The target is an alpha/beta fold hydrolase from Bacteroidota, possibly just one domain of it.

Target sequence: MEYKEFNHIKCFVNGIRLHVRMAGDGQPVLLMHGWLGTSYSWRHVAPKLVAAGYRVICPDMRGNGDSDKPLHGYDGLSLVEDMRQMLPQLGVTGKVHAAGWIMGQYGWS

Starting antibody Fv: VH: QVQLQESGPGLVKPSETLSLTCAVSGYSISDFVLWGWIRQPPGKGLEWIGSILHFGLTFYNPSLKSRVTISVDTSKNQFSLKLSSVTAADTAVYYCAGLQEAGGLFDNWGQGTLVTVSS VL: QSVLTQPPSVSAAPGQKVTISCSGSSSNIGDNDVSWYQQLPGTAPKKLIYDNSNRPSGIPDRFSGSKSGTSATLGITGLQTGDEADYYCGTLMDKLEIVFGGGTKLEIK

In silico complex, binder last:
């Protein structure tokens, strides 16, 4: 599967609309792009994880790509809350693995 | 600017476990997509050993996977390699490396550390 | 034998051009993007090319890359004595497996 074949999904979370690229079945993995990126930054890694049997979720973070670009809410807590509200709408319950530049800056718990 | 530094014993006896640590500075280990270990026997080419995401998900070279363990300690900003049951064929320069978001493959490498397997 | 095949060595005079080939299969080069590395004697590899043809910041445009089918090519023009090094192709494949070519020694005569 190539990245261009990933699903395009819209989620309304935390007062905004997020664009999400998603594919695969199995244990969910959340891939969050860095400061000036988009979900396209994962075009190399995400398909390889799908081939390894994971369900891969690549949002355009708040203010980026095809997601809404509000004037506020770029603090770490707001970004984490966006992800917390998004995951249940995608049918993700329980444990999820997460990676990306924002994880190091804001932490994931 | 990220800096990676390998550390560990330079000499390992046959049948023992080779153990290395990569210390990461300048960035949090969670800022990178993928961390990996690559080795290069003297006078030979690069061989990927394995990779890890910072939350612990690992991917190993199939030819080595029975002997390899890669782990991460985010609180110390370090990741590590253990290679069990070593022989002289495991003598190599060992590099740690990282892949930031885009770029397709490792873009930041440590300087490498020679590990010799000898009695 | 390496999964990706490179010539063991190439040579040329200063100011000339050289190409370095990397041959693989559909499962590696065919389906995946190629990166190229320069390894100067006694140093770690340095990325020259990613995504088949893109240069990281700081890499001069006399280094170029291309891919066709299951083969990739590194081109170096305006050869300088400081270009004497080993050159490796590499690719990230399904399940995040990574393969490198056997390496090519470039000699400047």

The site combines a helical stretch around Trp42 to Ala52, strand residues Val29 to Leu31, and the region from His97 to Trp101. Binder residues carry H: (heavy) or L: (light), numbered sequentially along each chain; target residues have no prefix. All structures and outcomes here are predictions, not measurements. Each variant is compared with the parent sequence, the best design so far.

## Variant 1

Q: What does H:E101D/H:G104A do in CDR-H3?

A: It is computed to be favorable and becomes the parent sequence. H:Glu101 lay against His33 and Ser41 and hydrogen-bonded to the Gly34 backbone; the shorter aspartate instead forms a salt bridge and backbone hydrogen bond with Arg43. Alanine's methyl rests on His44, which glycine only grazed. Either mutation could be responsible.

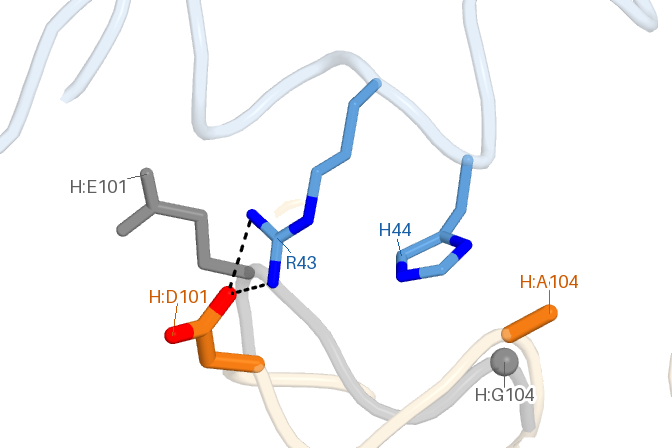
H:E101D/H:G104A near Arg43 and His44, with old side chains gray (overlaid on the new pose), new ones orange and target residues blue. In every panel, a dashed line is a polar contact in that particular model; the discussion ignores those that don't recur across predictions.

## Variant 2

Q: How does H:D31G/L:L92T fare?

A: The pair is computed to be strongly unfavorable, with no reliable pose. Losing H:Asp31's hydrogen bond to the Trp35 backbone, or L:Leu92's packing against Lys48, may explain this.

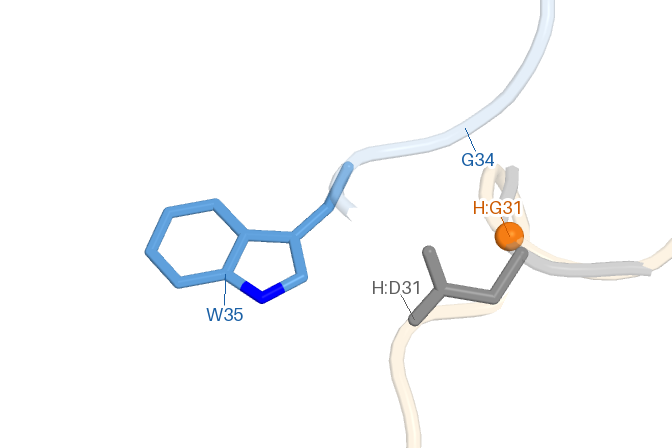
H:D31G near Gly34 and Trp35, overlaid on the parent's pose.

## Variant 3

Q: What follows from H:L99T/H:D101Y?

A: The computed effect is very unfavorable, and the binder cannot be placed with confidence. H:Leu99 had no stable contact, so suspicion falls on tyrosine, which lacks the charge that paired H:Asp101 with Arg43.

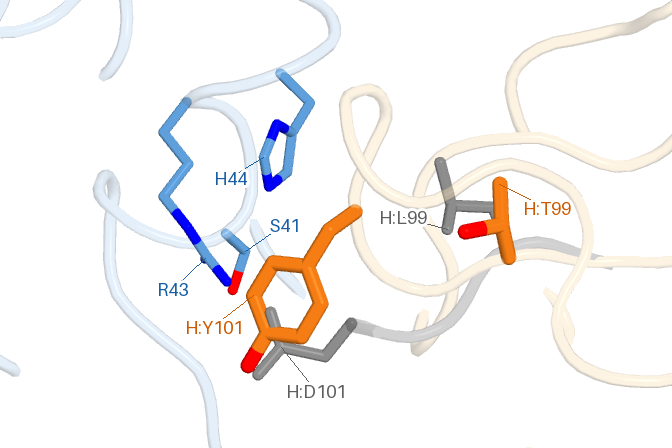
H:L99T/H:D101Y near Ser41, Arg43 and His44, overlaid on the parent's pose.

## Variant 4

Q: What happens with H:F55L/H:G56V in CDR-H2?

A: This is computed to be unfavorable. H:Phe55 covered Val29, Leu31, Ala98 and Trp101, whereas leucine merely brushes Gly104. Position H:56 makes no lasting contact either way, though valine could restrict the loop.

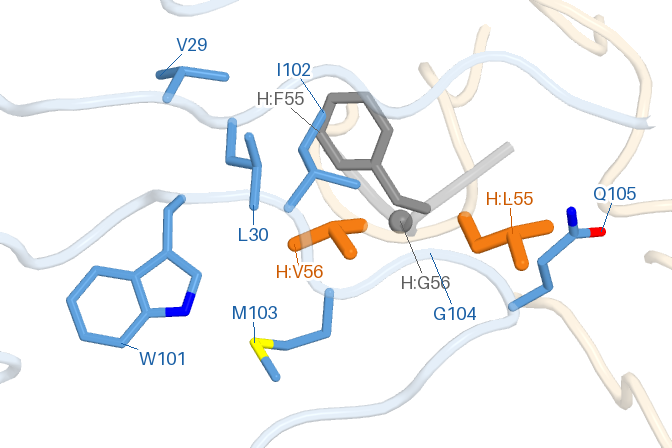
H:F55L/H:G56V with Val29, Leu30 and Trp101 to Gln105.

## Variant 5

Q: And H:F55I/H:A104L?

A: It too is computed to be unfavorable. Isoleucine reaches only Ala98 and Ala99, suggesting that this hydrophobic patch suits a broad ring. Leucine, although larger than H:Ala104, hardly meets His44. L:Leu92 gains a backbone hydrogen bond to Lys48, apparently too little to compensate.

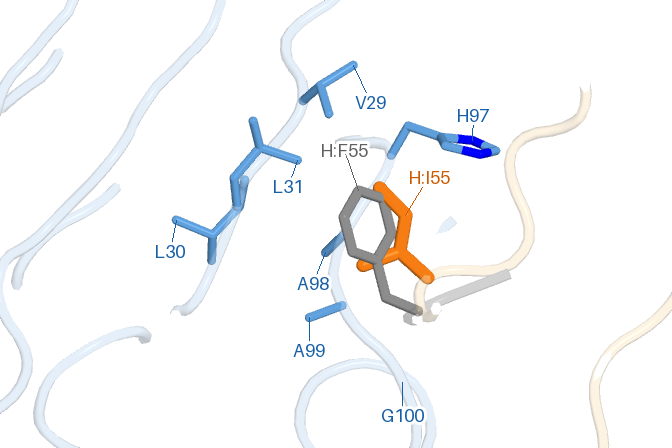
H:F55I with Val29 to Leu31 and His97 to Gly100.

## Variant 6

Q: What is the effect of H:H54Y/L:D33E?

A: Computed to be strongly favorable, this variant becomes the parent sequence. Like histidine, H:Tyr54 hydrogen-bonds to the Met32 backbone and lies against Trp42. Neither acid at L:33 holds a steady contact. The larger ring may fit more snugly, but these unchanged contacts do not explain the gain.

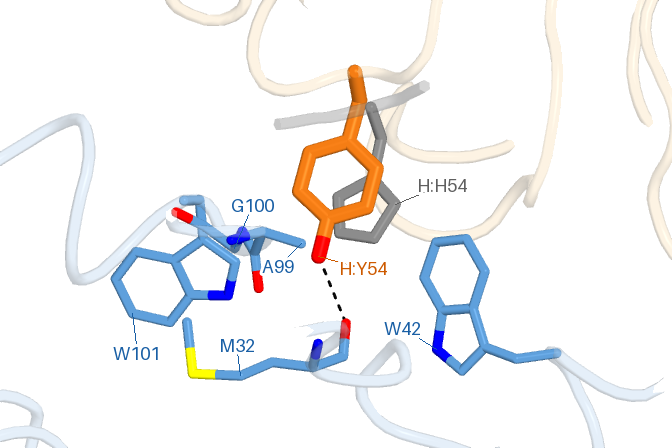
H:H54Y with Met32, Trp42 and Ala99 to Trp101.

## Variant 7

Q: How does H:L57F/L:L92M compare?

A: The result is computed to be unfavorable. Phenylalanine keeps H:Leu57's contact with the target's Tyr54 and adds Leu49 and His97, while methionine still rests on Lys48. The contacts leave the setback unexplained.

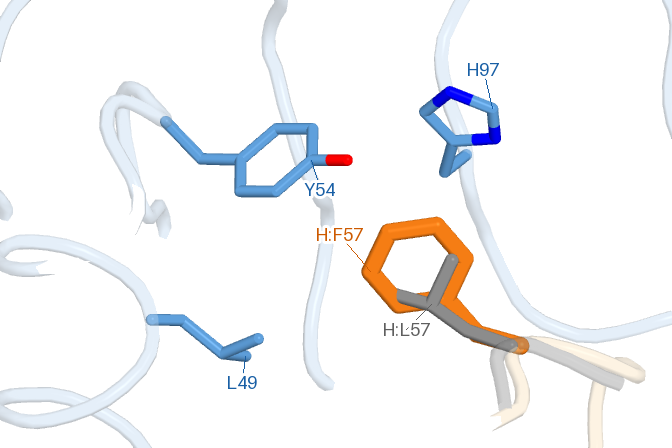
H:L57F with the target's Leu49, Tyr54 and His97.

## Variant 8

Q: What about H:A104T/L:L96Y?

A: Together they are computed to be highly unfavorable, leaving no trustworthy pose. H:Ala104 sat against His44, and L:Leu96 against Val45, Lys48 and Leu49. Both replacements add bulk and a hydroxyl, which these close contacts may not accommodate.

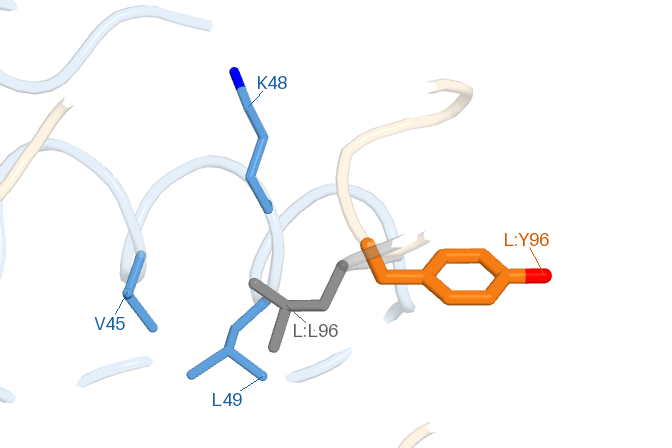
L:L96Y near Val45, Lys48 and Leu49, overlaid on the parent's pose.

## Variant 9

Q: Where does H:L57G/H:A104V lead?

A: To an outcome computed to be very unfavorable. Valine still meets His44, but glycine nearly loses the target's Tyr54, and the binder shifts. H:Tyr54 trades Met32 and Trp42 for His97, and H:Val33 leaves Ser41. New contacts from H:Ser30 to Gly100 and H:Leu53 to Tyr54 seem poor substitutes.

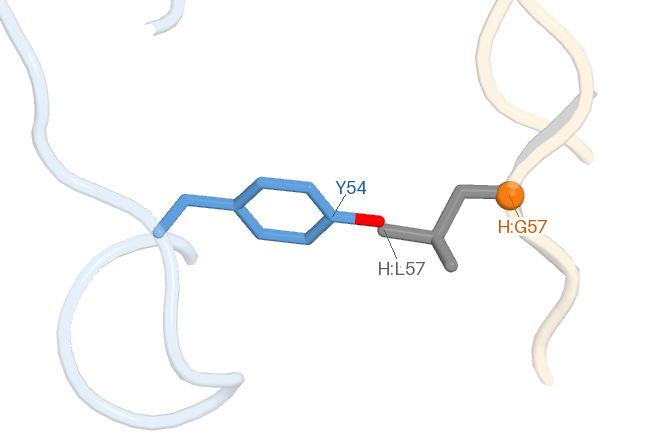
H:L57G beside the target's Tyr54, with the parent overlaid on the new pose.

## Variant 10

Q: What does H:V33Y/L:M93Q bring?

A: It is computed to be strongly unfavorable, without a dependable pose. H:Val33 nestled among Ser41, Trp42 and Val45, where tyrosine is probably too large. L:Met93 only skimmed Lys48, making it the less likely cause.

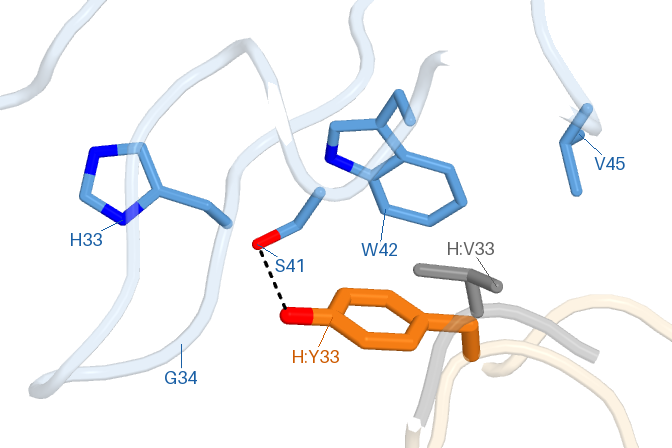
H:V33Y with His33, Gly34, Ser41, Trp42 and Val45.

## Variant 11

Q: How does L:N32R/L:L92A turn out?

A: This light-chain pair is computed to be highly unfavorable, and its placement is uncertain. L:Asn32 hydrogen-bonded to Lys48, and L:Leu92 leaned on it. Arginine plausibly repels that lysine, while alanine offers less surface for packing.

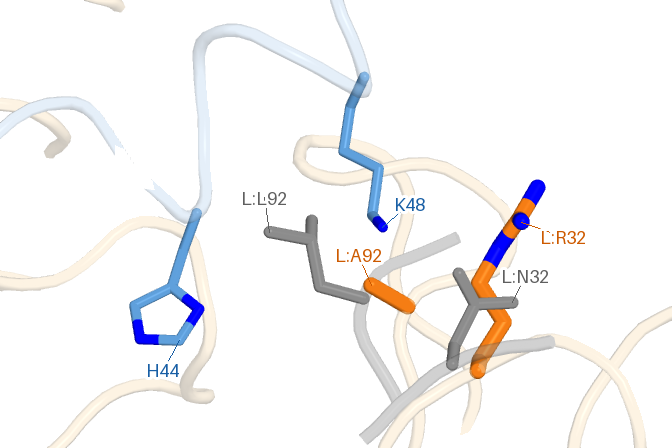
L:N32R/L:L92A near His44 and Lys48, overlaid on the parent's pose.

## Variant 12

Q: What comes of H:F55Y/L:D51G?

A: The computed change is strongly unfavorable. H:Phe55 covered Val29, Leu31 and Ala98, but tyrosine only grazes Ala98, perhaps because its hydroxyl suits the nonpolar patch poorly. Neighboring H:Tyr54 loses Met32 and Trp42. Glycine also removes L:Asp51's faint contact with His44.

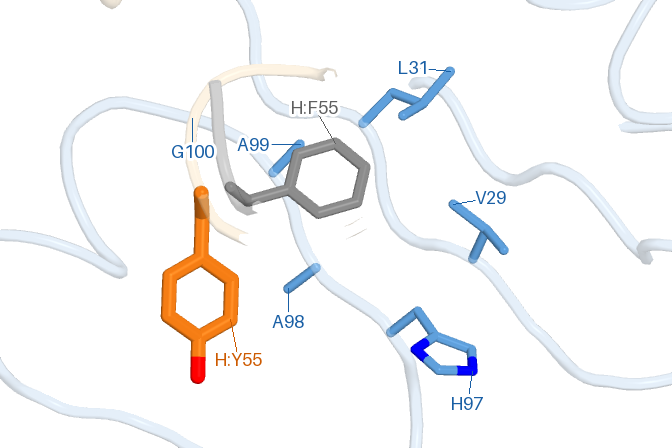
H:F55Y with Val29, Leu31 and His97 to Gly100.

## Variant 13

Q: What does H:L57R/L:L96F do?

A: The combination is computed to be very unfavorable, and the binder adopts a different pose. Arginine scarcely reaches the target's Tyr54, where leucine packed. L:Phe96 retains Val45, Lys48 and Leu49, though its bulk may contribute to the displacement.

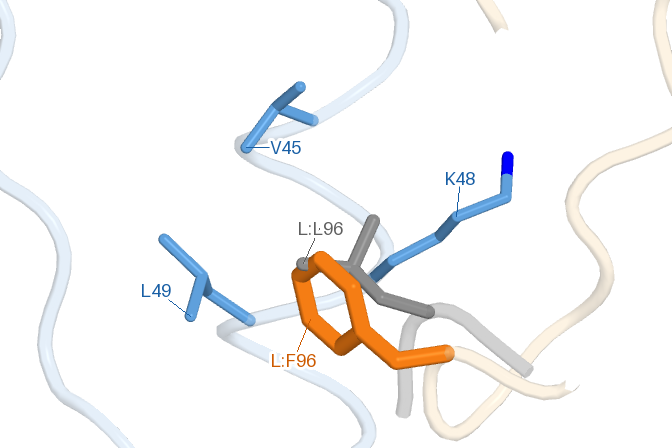
L:L96F with Val45, Lys48 and Leu49.

## Variant 14

Q: How does H:S30I/L:N32D fare in the CDR1 loops?

A: It is computed to be favorable and is carried forward as the parent sequence. Isoleucine lays a hydrophobic side chain on Trp101, which serine only brushed. Aspartate turns the hydrogen bond with Lys48 into a salt bridge. Framework H:Thr74 also gains Trp101, and L:Asp94 forms another salt bridge to Lys48. Both mutations may contribute.

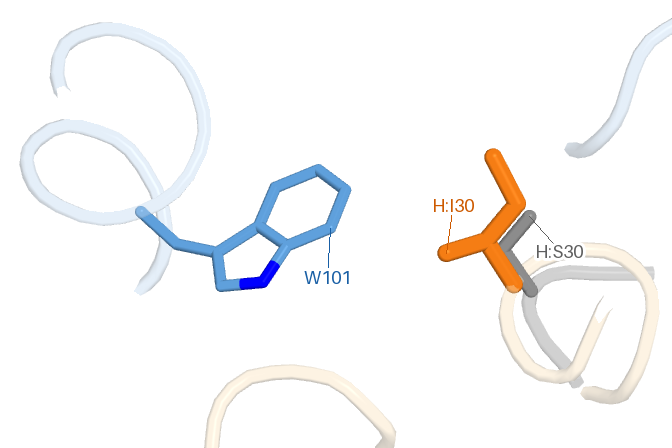
H:S30I beside Trp101.

## Variant 15

Q: What happens with H:A102E/L:M93G?

A: The pair is computed to be roughly neutral, so the parent sequence stays. H:102 has no steady contact before or after, and L:93 remains at the fringe of Lys48, suggesting that neither side chain carries much of the interface.

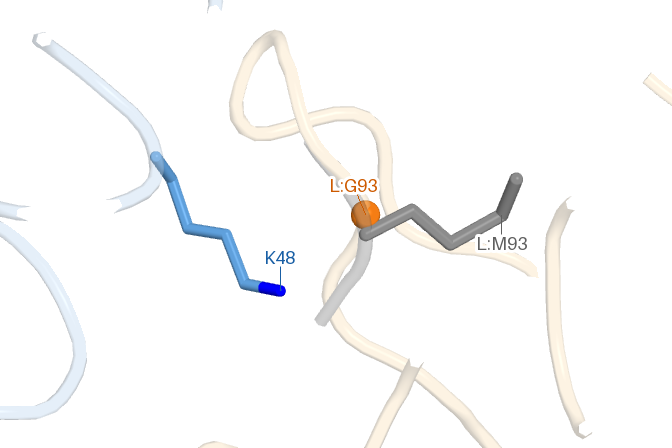
L:M93G beside Lys48.

## The resulting design

The best design is variant 14, carrying H:S30I/H:H54Y/H:E101D/H:G104A/L:N32D/L:D33E. It is computed to be far more favorable than the start, with a confidently modelled interface.

Final sequence: VH: QVQLQESGPGLVKPSETLSLTCAVSGYSIIDFVLWGWIRQPPGKGLEWIGSILYFGLTFYNPSLKSRVTISVDTSKNQFSLKLSSVTAADTAVYYCAGLQDAGALFDNWGQGTLVTVSS VL: QSVLTQPPSVSAAPGQKVTISCSGSSSNIGDDEVSWYQQLPGTAPKKLIYDNSNRPSGIPDRFSGSKSGTSATLGITGLQTGDEADYYCGTLMDKLEIVFGGGTKLEIK

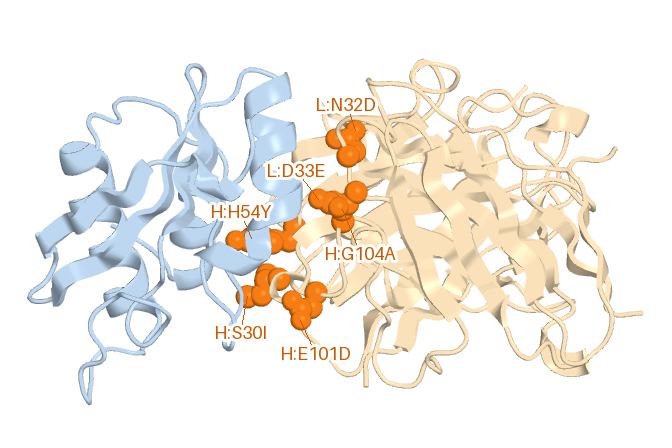
The final complex, with the target pale blue, the binder pale orange and mutated side chains as orange spheres.

## What the target wants

Mutations came in pairs, so individual preferences are inferences. On the hydrophobic surface, the predictions favor isoleucine at H:30 against Trp101, tyrosine at H:54 against Met32 and Trp42, phenylalanine at H:55 over Val29 and Leu31, and leucine at H:57 against the target's Tyr54.

Along the helical stretch, they favor aspartates facing the basic residues: H:101 at Arg43, and L:32 and L:94 at Lys48. Packing there comes from compact H:Val33 and H:Ala104 and from leucines at L:92 and L:96.

The predictions argue against aromatics at H:33, H:101 or L:96, anything larger than alanine at H:104, positive charge at L:32, and replacing H:Phe55 or H:Leu57. H:102 and L:93 appear more tolerant.